# A nanobody against the helices of Dyadobacter FliJ

An aspartate stood out at this site on the flagellar FliJ protein of Dyadobacter: it lay on a helix, between a small alanine and a lysine, and hydrogen-bonded to the backbone of the starting nanobody.

Target sequence: MSNIHLYRQEYIRLLWVHTQQVSSLSAKVTEQRRALKLQQKRRIQSSGMLLGLVKKAFLKFTYISKLRELNQAFELDQAKLISMQQEELRKLKSSWESKYALIGGPLFQAS

Starting nanobody: QVQLQESGGGLVQPGGSLRLSCAASGTTFGDNGMGWYRQAPGKERELVASIFGNGFTLYAESVEGRFTISRDNVKNTLYLQMNSLKPEDTAMYYCRDGFSDSWGQGTQVTVSS

A model of the two together, with the target as the first chain:
């Protein structure tokens, strides 16, 4: 098996891993958003009718605050994941350039 | 290729406390999100607590006020402090990194009189 085929195999495997990581992070955040929404519904329902109006407004404000914080935390974690993935791709390319003097500069210039 | 190892489970009486640990090895991810999950026999795995890279935490309603998630980024270790334990907290507990689908072996928590 030629060195270019070995490099392509590792590259494709790494991209597949990166795709799974992005999907996994998104699915976890979606699950957490849903859990937060269900918790909000339960808290509102347990507040009673007329005597709970101020409490319901407070719970809605608190929910919106928590959701904003969750979304901000997700955006930061997603940016970190992308930065880590870009660094892993750079290290893979550098490792192969060092080990085998990879074939052709055009492979590293393709977008 | 993060490896996760849970520990600290055991048998405890109702009202007792346990502290679970999750040691991470391989590439550091101290700035990424992590979470604790649990699975009781015959039930689906459920999220117990999450901590995000910026320190934001989220808890399942059933454990809020009793459990505290924390992280030591120097040791790459995730913790779950469990207080006021109830029989319904009995489950296998797993930690999970926010970026992977891999699970650790888990640690058993049994709350019984």

Every structure and outcome described here was computed, not measured. Numbering runs sequentially along each chain and follows no antibody scheme.

That aspartate was the target's D77. At the start, the binder's CDR1 lay by target D77 and K80, its CDR2 covered Q32, L70 and A73, and its CDR3 met S24, L25, K28 and L81. Each candidate carried one binder mutation and was compared with the working design, the best so far.

## CDR2 and the neighbouring CDR1

The F52I complex was predicted to hold together far less tightly than the starting one. Binder F52 had packed against target Q32, L70 and A73, whereas the isoleucine candidate had no reliable pose. A shorter, branched side chain probably could not cover the same surface as the ring.

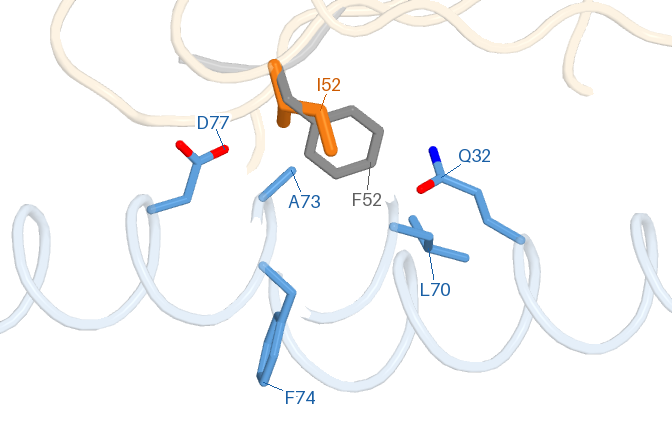
F52I beside target Q32, L70 and A73, with the old side chain gray, the new one orange and target residues blue. Only one of the repeated predictions is pictured each time, with dashes for its possible hydrogen bonds; some don't hold up in repeat predictions, and the text doesn't count them.

The N32G candidate was expected to gain affinity and became the working design. Both asparagine and glycine only grazed target D77, but the neighbouring binder D31 gained a backbone hydrogen bond to target K80. Glycine's flexibility may have let CDR1 settle more comfortably.

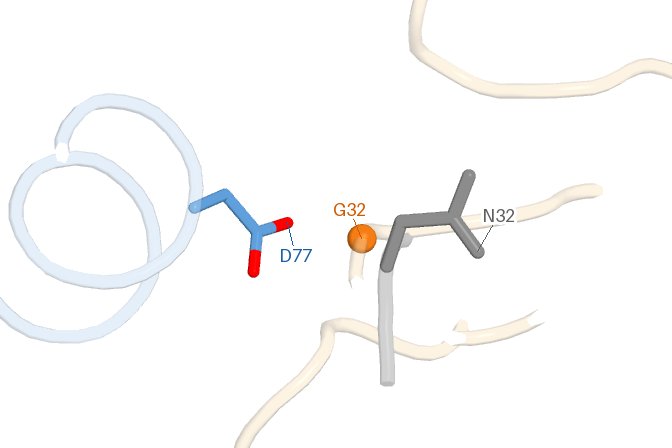
N32G near target D77.

With L58Y, the modelled interaction was severely undermined. Binder L58 had rested on target Q32 and L70, and no dependable pose emerged with tyrosine. The larger, more polar side chain may have been a poor fit there.

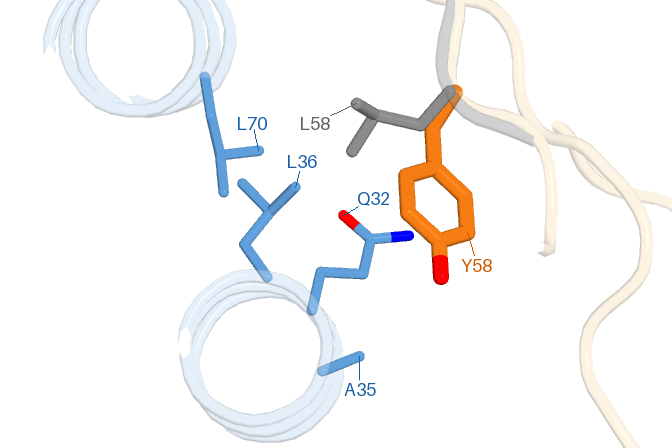
L58Y with target Q32, L36 and L70.

F56G appeared to leave predicted affinity much lower. The binder's F56 ring had lain across target E69, L70 and A73. Glycine offered no side chain to cover that patch, which likely explains why the candidate could not be placed with confidence.

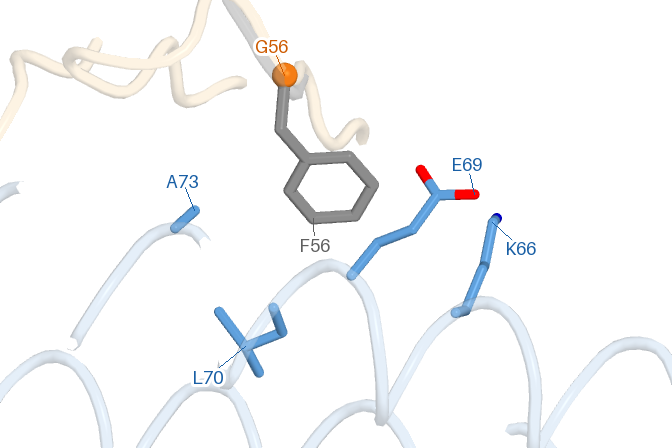
F56G facing target E69, L70 and A73.

The D31R complex was predicted to be tighter, and the mutation was carried forward. Binder D31 had packed against target K80 and bonded to it through the backbone, while the arginine reached target M84 instead. Binder D101 also gained a salt bridge to target K28, so the benefit may not have been purely local.

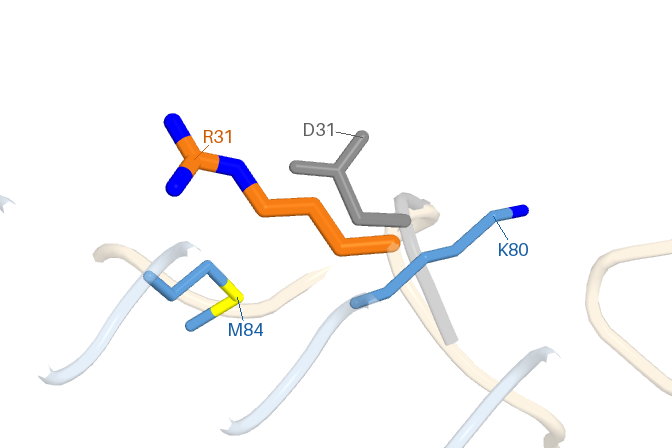
D31R with target K80 and M84.

The F56P candidate was expected to lose much of its affinity. The ring's packing on target E69, L70 and A73 gave way to an uncertain pose. Proline presumably lacked the reach of phenylalanine and may also have strained the loop.

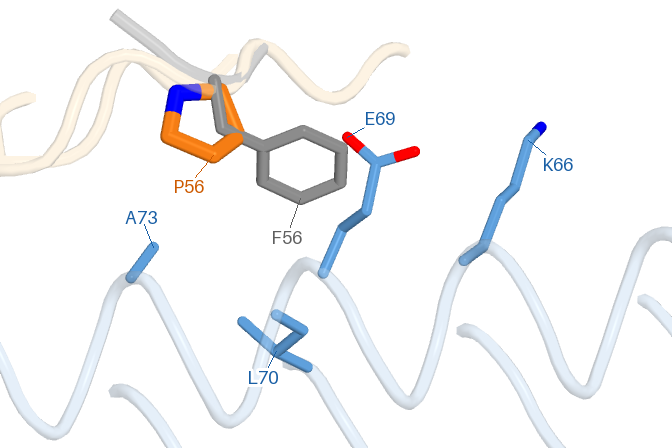
F56P beside target E69, L70 and A73.

F56Y also badly undermined the predicted interaction. Tyrosine kept the ring that had covered target E69, L70 and A73, yet it produced no trustworthy pose. Aromatic character alone was evidently not enough, and the added hydroxyl may have lacked room or a partner.

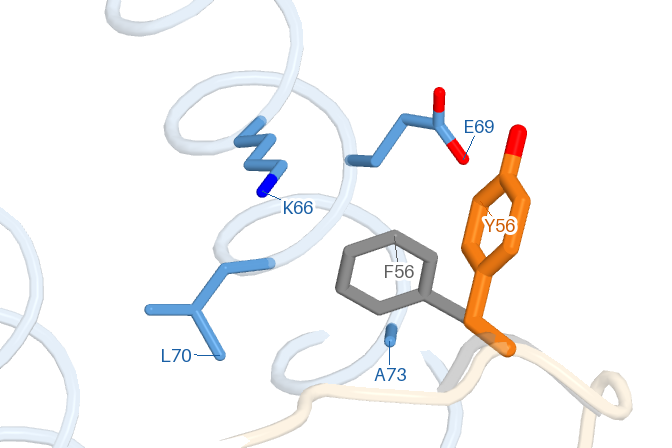
F56Y against target E69, L70 and A73.

G33P seemed to raise computed affinity and joined the working design. Binder G33 had made a backbone hydrogen bond to target D77, whereas proline, which has no amide hydrogen, packed on both D77 and L25. Elsewhere, binder Y37 gained a hydrogen bond to target E31 and binder G98 a backbone-to-backbone bond with target L25, while binder D97 lost its backbone bond to target K28. The new packing and bonds plausibly outweighed the losses.

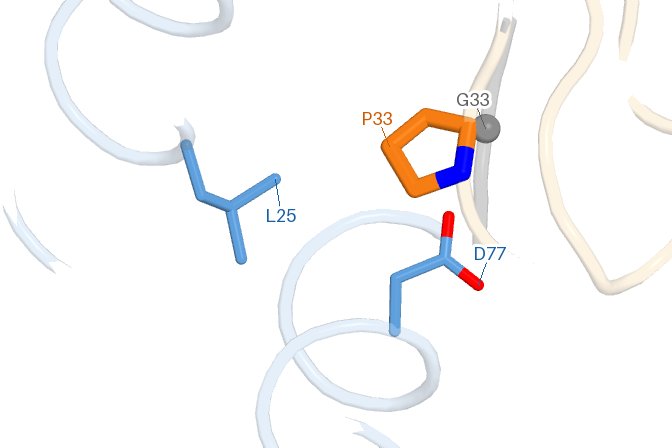
G33P with target L25 and D77.

## The interface edge and the CDR2 strand

The Y59S complex was predicted to be far weaker than the working design. Binder Y59 had only brushed target Q39, so lost contacts did not explain why the serine candidate lacked a reliable pose. The tyrosine may have supported the nanobody's own structure.

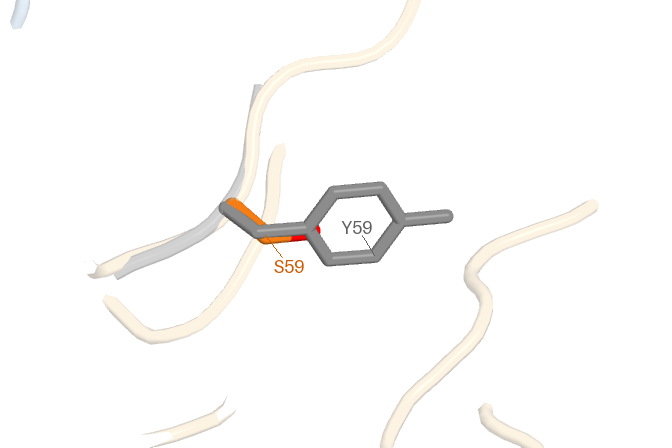
The Y59S mutation on the binder, with no target residue close enough to draw.

The R31L candidate was expected to lose affinity heavily. By then binder R31 made only glancing contact with target D77 and K80, yet leucine left the pose in doubt. Since aspartate and arginine had both been accommodated, this position may favor a polar side chain, although the contacts did not establish that.

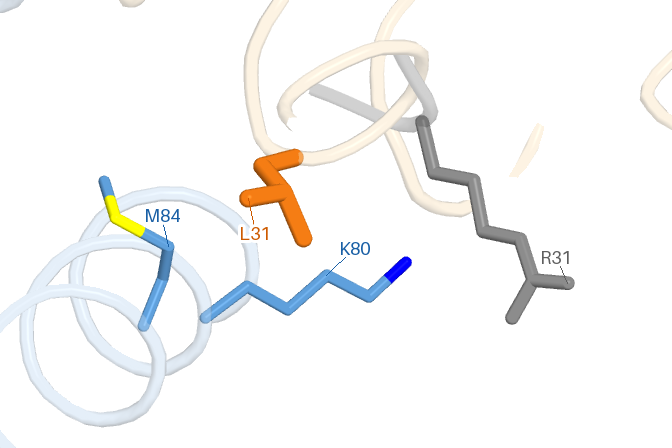
R31L near target K80 and M84.

L58P greatly weakened the modelled interaction. In the working design, binder L58 packed on target L36 and L70. The proline candidate adopted a different pose, with P58 against target I12. Together with the tyrosine result, this suggested that the original site needed something close to leucine's size and shape.

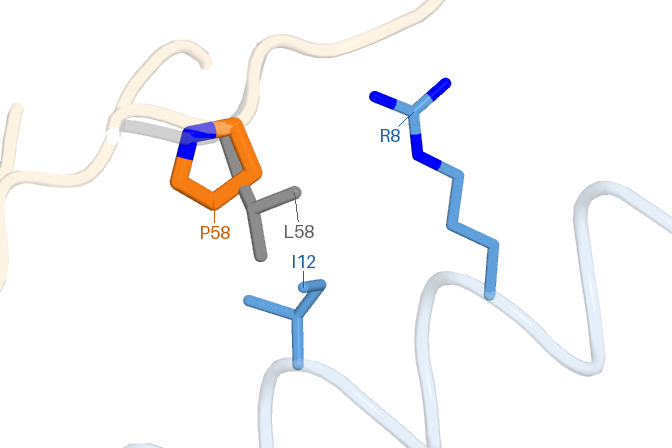
L58P with target R8 and I12.

## CDR3 and the loops around target D77

F99M seemed to leave predicted affinity lower. Binder F99 had spanned target L25 and L81, but methionine kept only L81. Binder L58 gained packing on target Q32 and binder E61 a salt bridge to target R42, which apparently did not make up for losing the ring's broad coverage.

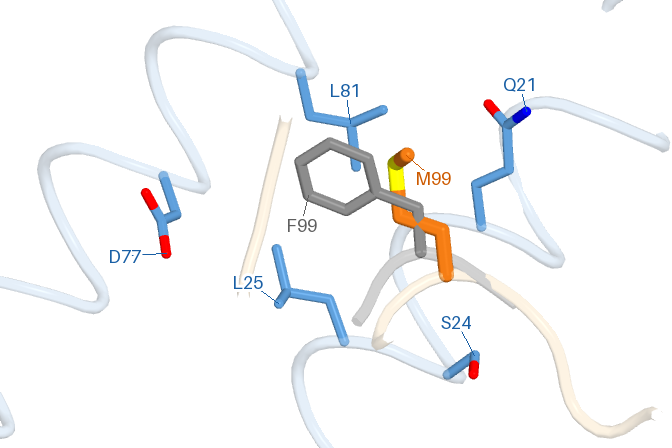
F99M among target L25, D77 and L81.

The G53M complex was computed to be much less tight. Binder G53 had hydrogen-bonded to target D77 through its backbone, and the methionine candidate found no convincing pose. Such a close approach probably left little room for a side chain.

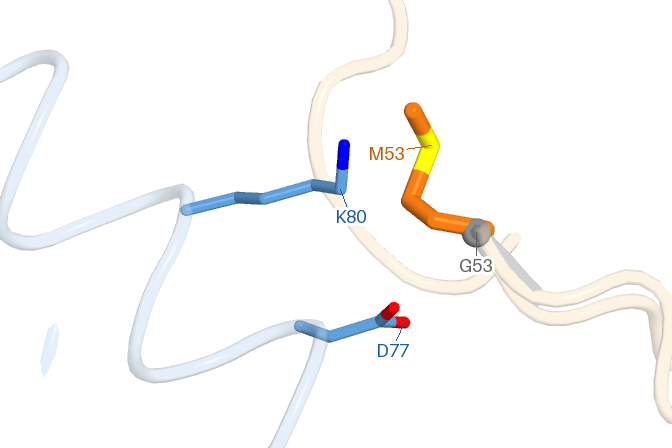
G53M beside target D77 and K80.

The F29R candidate was expected to keep about the same affinity, and the working design was retained. Neither residue made steady contact with the target, which may be why so large a chemical change mattered little. Binder R31 gained a backbone hydrogen bond to target K80 without evident benefit.

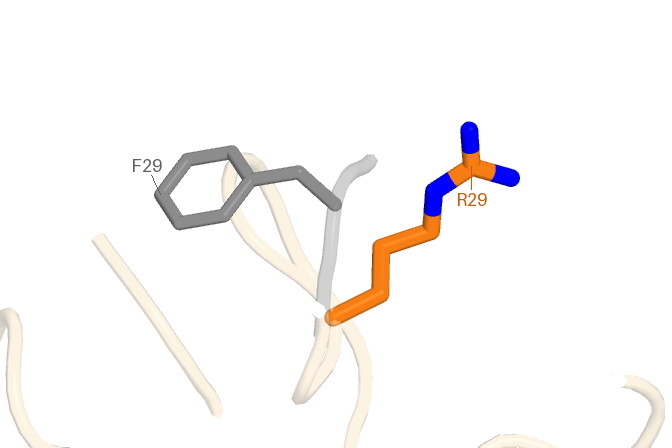
The F29R mutation on the binder, with no target residue near enough to show.

Under P33Y, the strength of the predicted interaction was essentially undisturbed, so proline stayed. In place of proline's packing on target L25 and D77, tyrosine packed on K28 and Q32, hydrogen-bonded to Q32 and restored the backbone bond to D77. Binder R31, L58 and E61 gained contacts with target K80, Q32 and R42, respectively. However, binder F52 lost its packing on target Q32 and binder E64 its salt bridge to target K66, so the changes may have cancelled out.

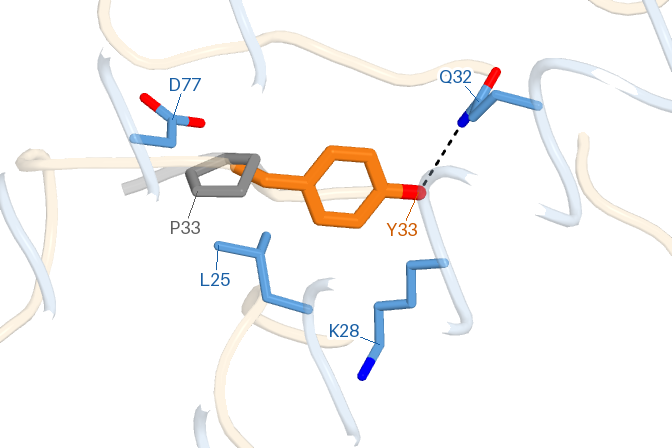
P33Y among target L25, K28, Q32 and D77.

D101F appeared to leave computed affinity about where it was, and it was not adopted. Binder D101 had formed a hydrogen bond to target S24 and a salt bridge to K28. Phenylalanine instead packed on target S23 and S24, while binder D97 regained its backbone bond to target K28. The salt bridge therefore seemed replaceable.

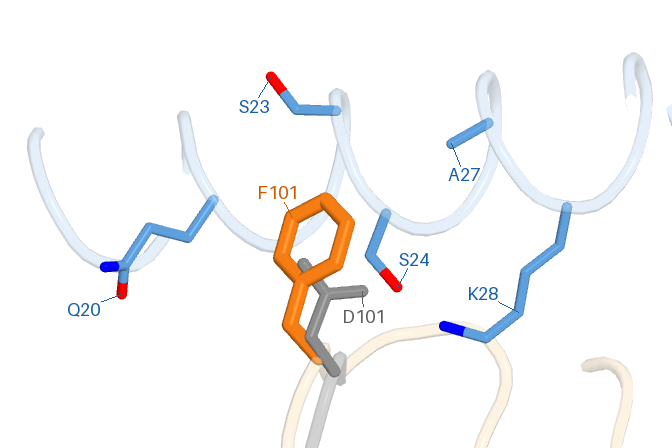
D101F with target S23, S24 and K28.

The F99Y complex was predicted to be about as tight as the working design, which remained unchanged. Tyrosine preserved the packing on target L25 and L81, added Q21 and hydrogen-bonded to the backbone of D77. Binder E61 also gained a salt bridge to target R42. Set beside the methionine result, this suggested that the ring mattered more than the added polar contacts.

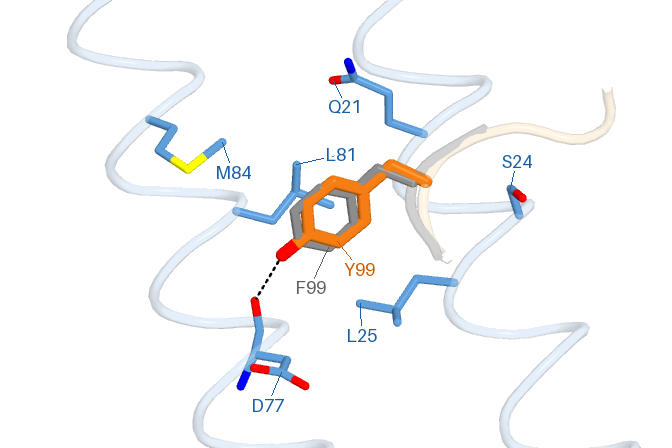
F99Y with target Q21, L25, D77 and L81.

## The whole interface

The best design overall combined N32G, D31R and G33P, all in CDR1. It had a confidently modelled interface and was predicted to bind far better than the starting nanobody.

Final sequence: QVQLQESGGGLVQPGGSLRLSCAASGTTFGRGPMGWYRQAPGKERELVASIFGNGFTLYAESVEGRFTISRDNVKNTLYLQMNSLKPEDTAMYYCRDGFSDSWGQGTQVTVSS

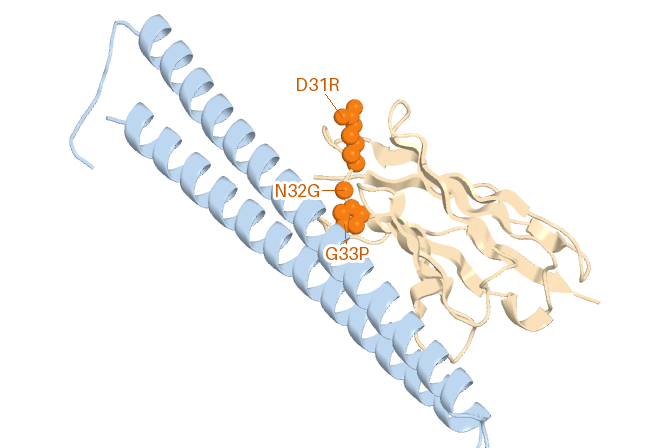
The whole final complex, with the target pale blue, the binder pale orange and the side chains that differ from the start as orange spheres.

The predictions favored a closely fitted, hydrophobic CDR2 over the target surface around L70 and A73. That meant phenylalanine at binder positions 52 and 56, leucine at 58, and glycine at 53 for the backbone approach to target D77. Binder Y59 was also worth keeping despite its slight contact. In CDR3, position 99 favored an aromatic ring, phenylalanine or tyrosine, across target L25 and L81.

In CDR1, the predictions favored arginine at binder position 31, glycine at 32, and proline or tyrosine at 33. Positions 29 and 101 each tolerated a very different side chain. Binder E61 and E64 formed salt bridges with target R43 and, for E64, K66, but neither was mutated, so their importance remained untested.

The changes to avoid, according to the predictions, were smaller side chains at binder positions 52, 56 and 59, tyrosine or proline at 56 and 58, bulk at 53, leucine at 31 and loss of the ring at 99.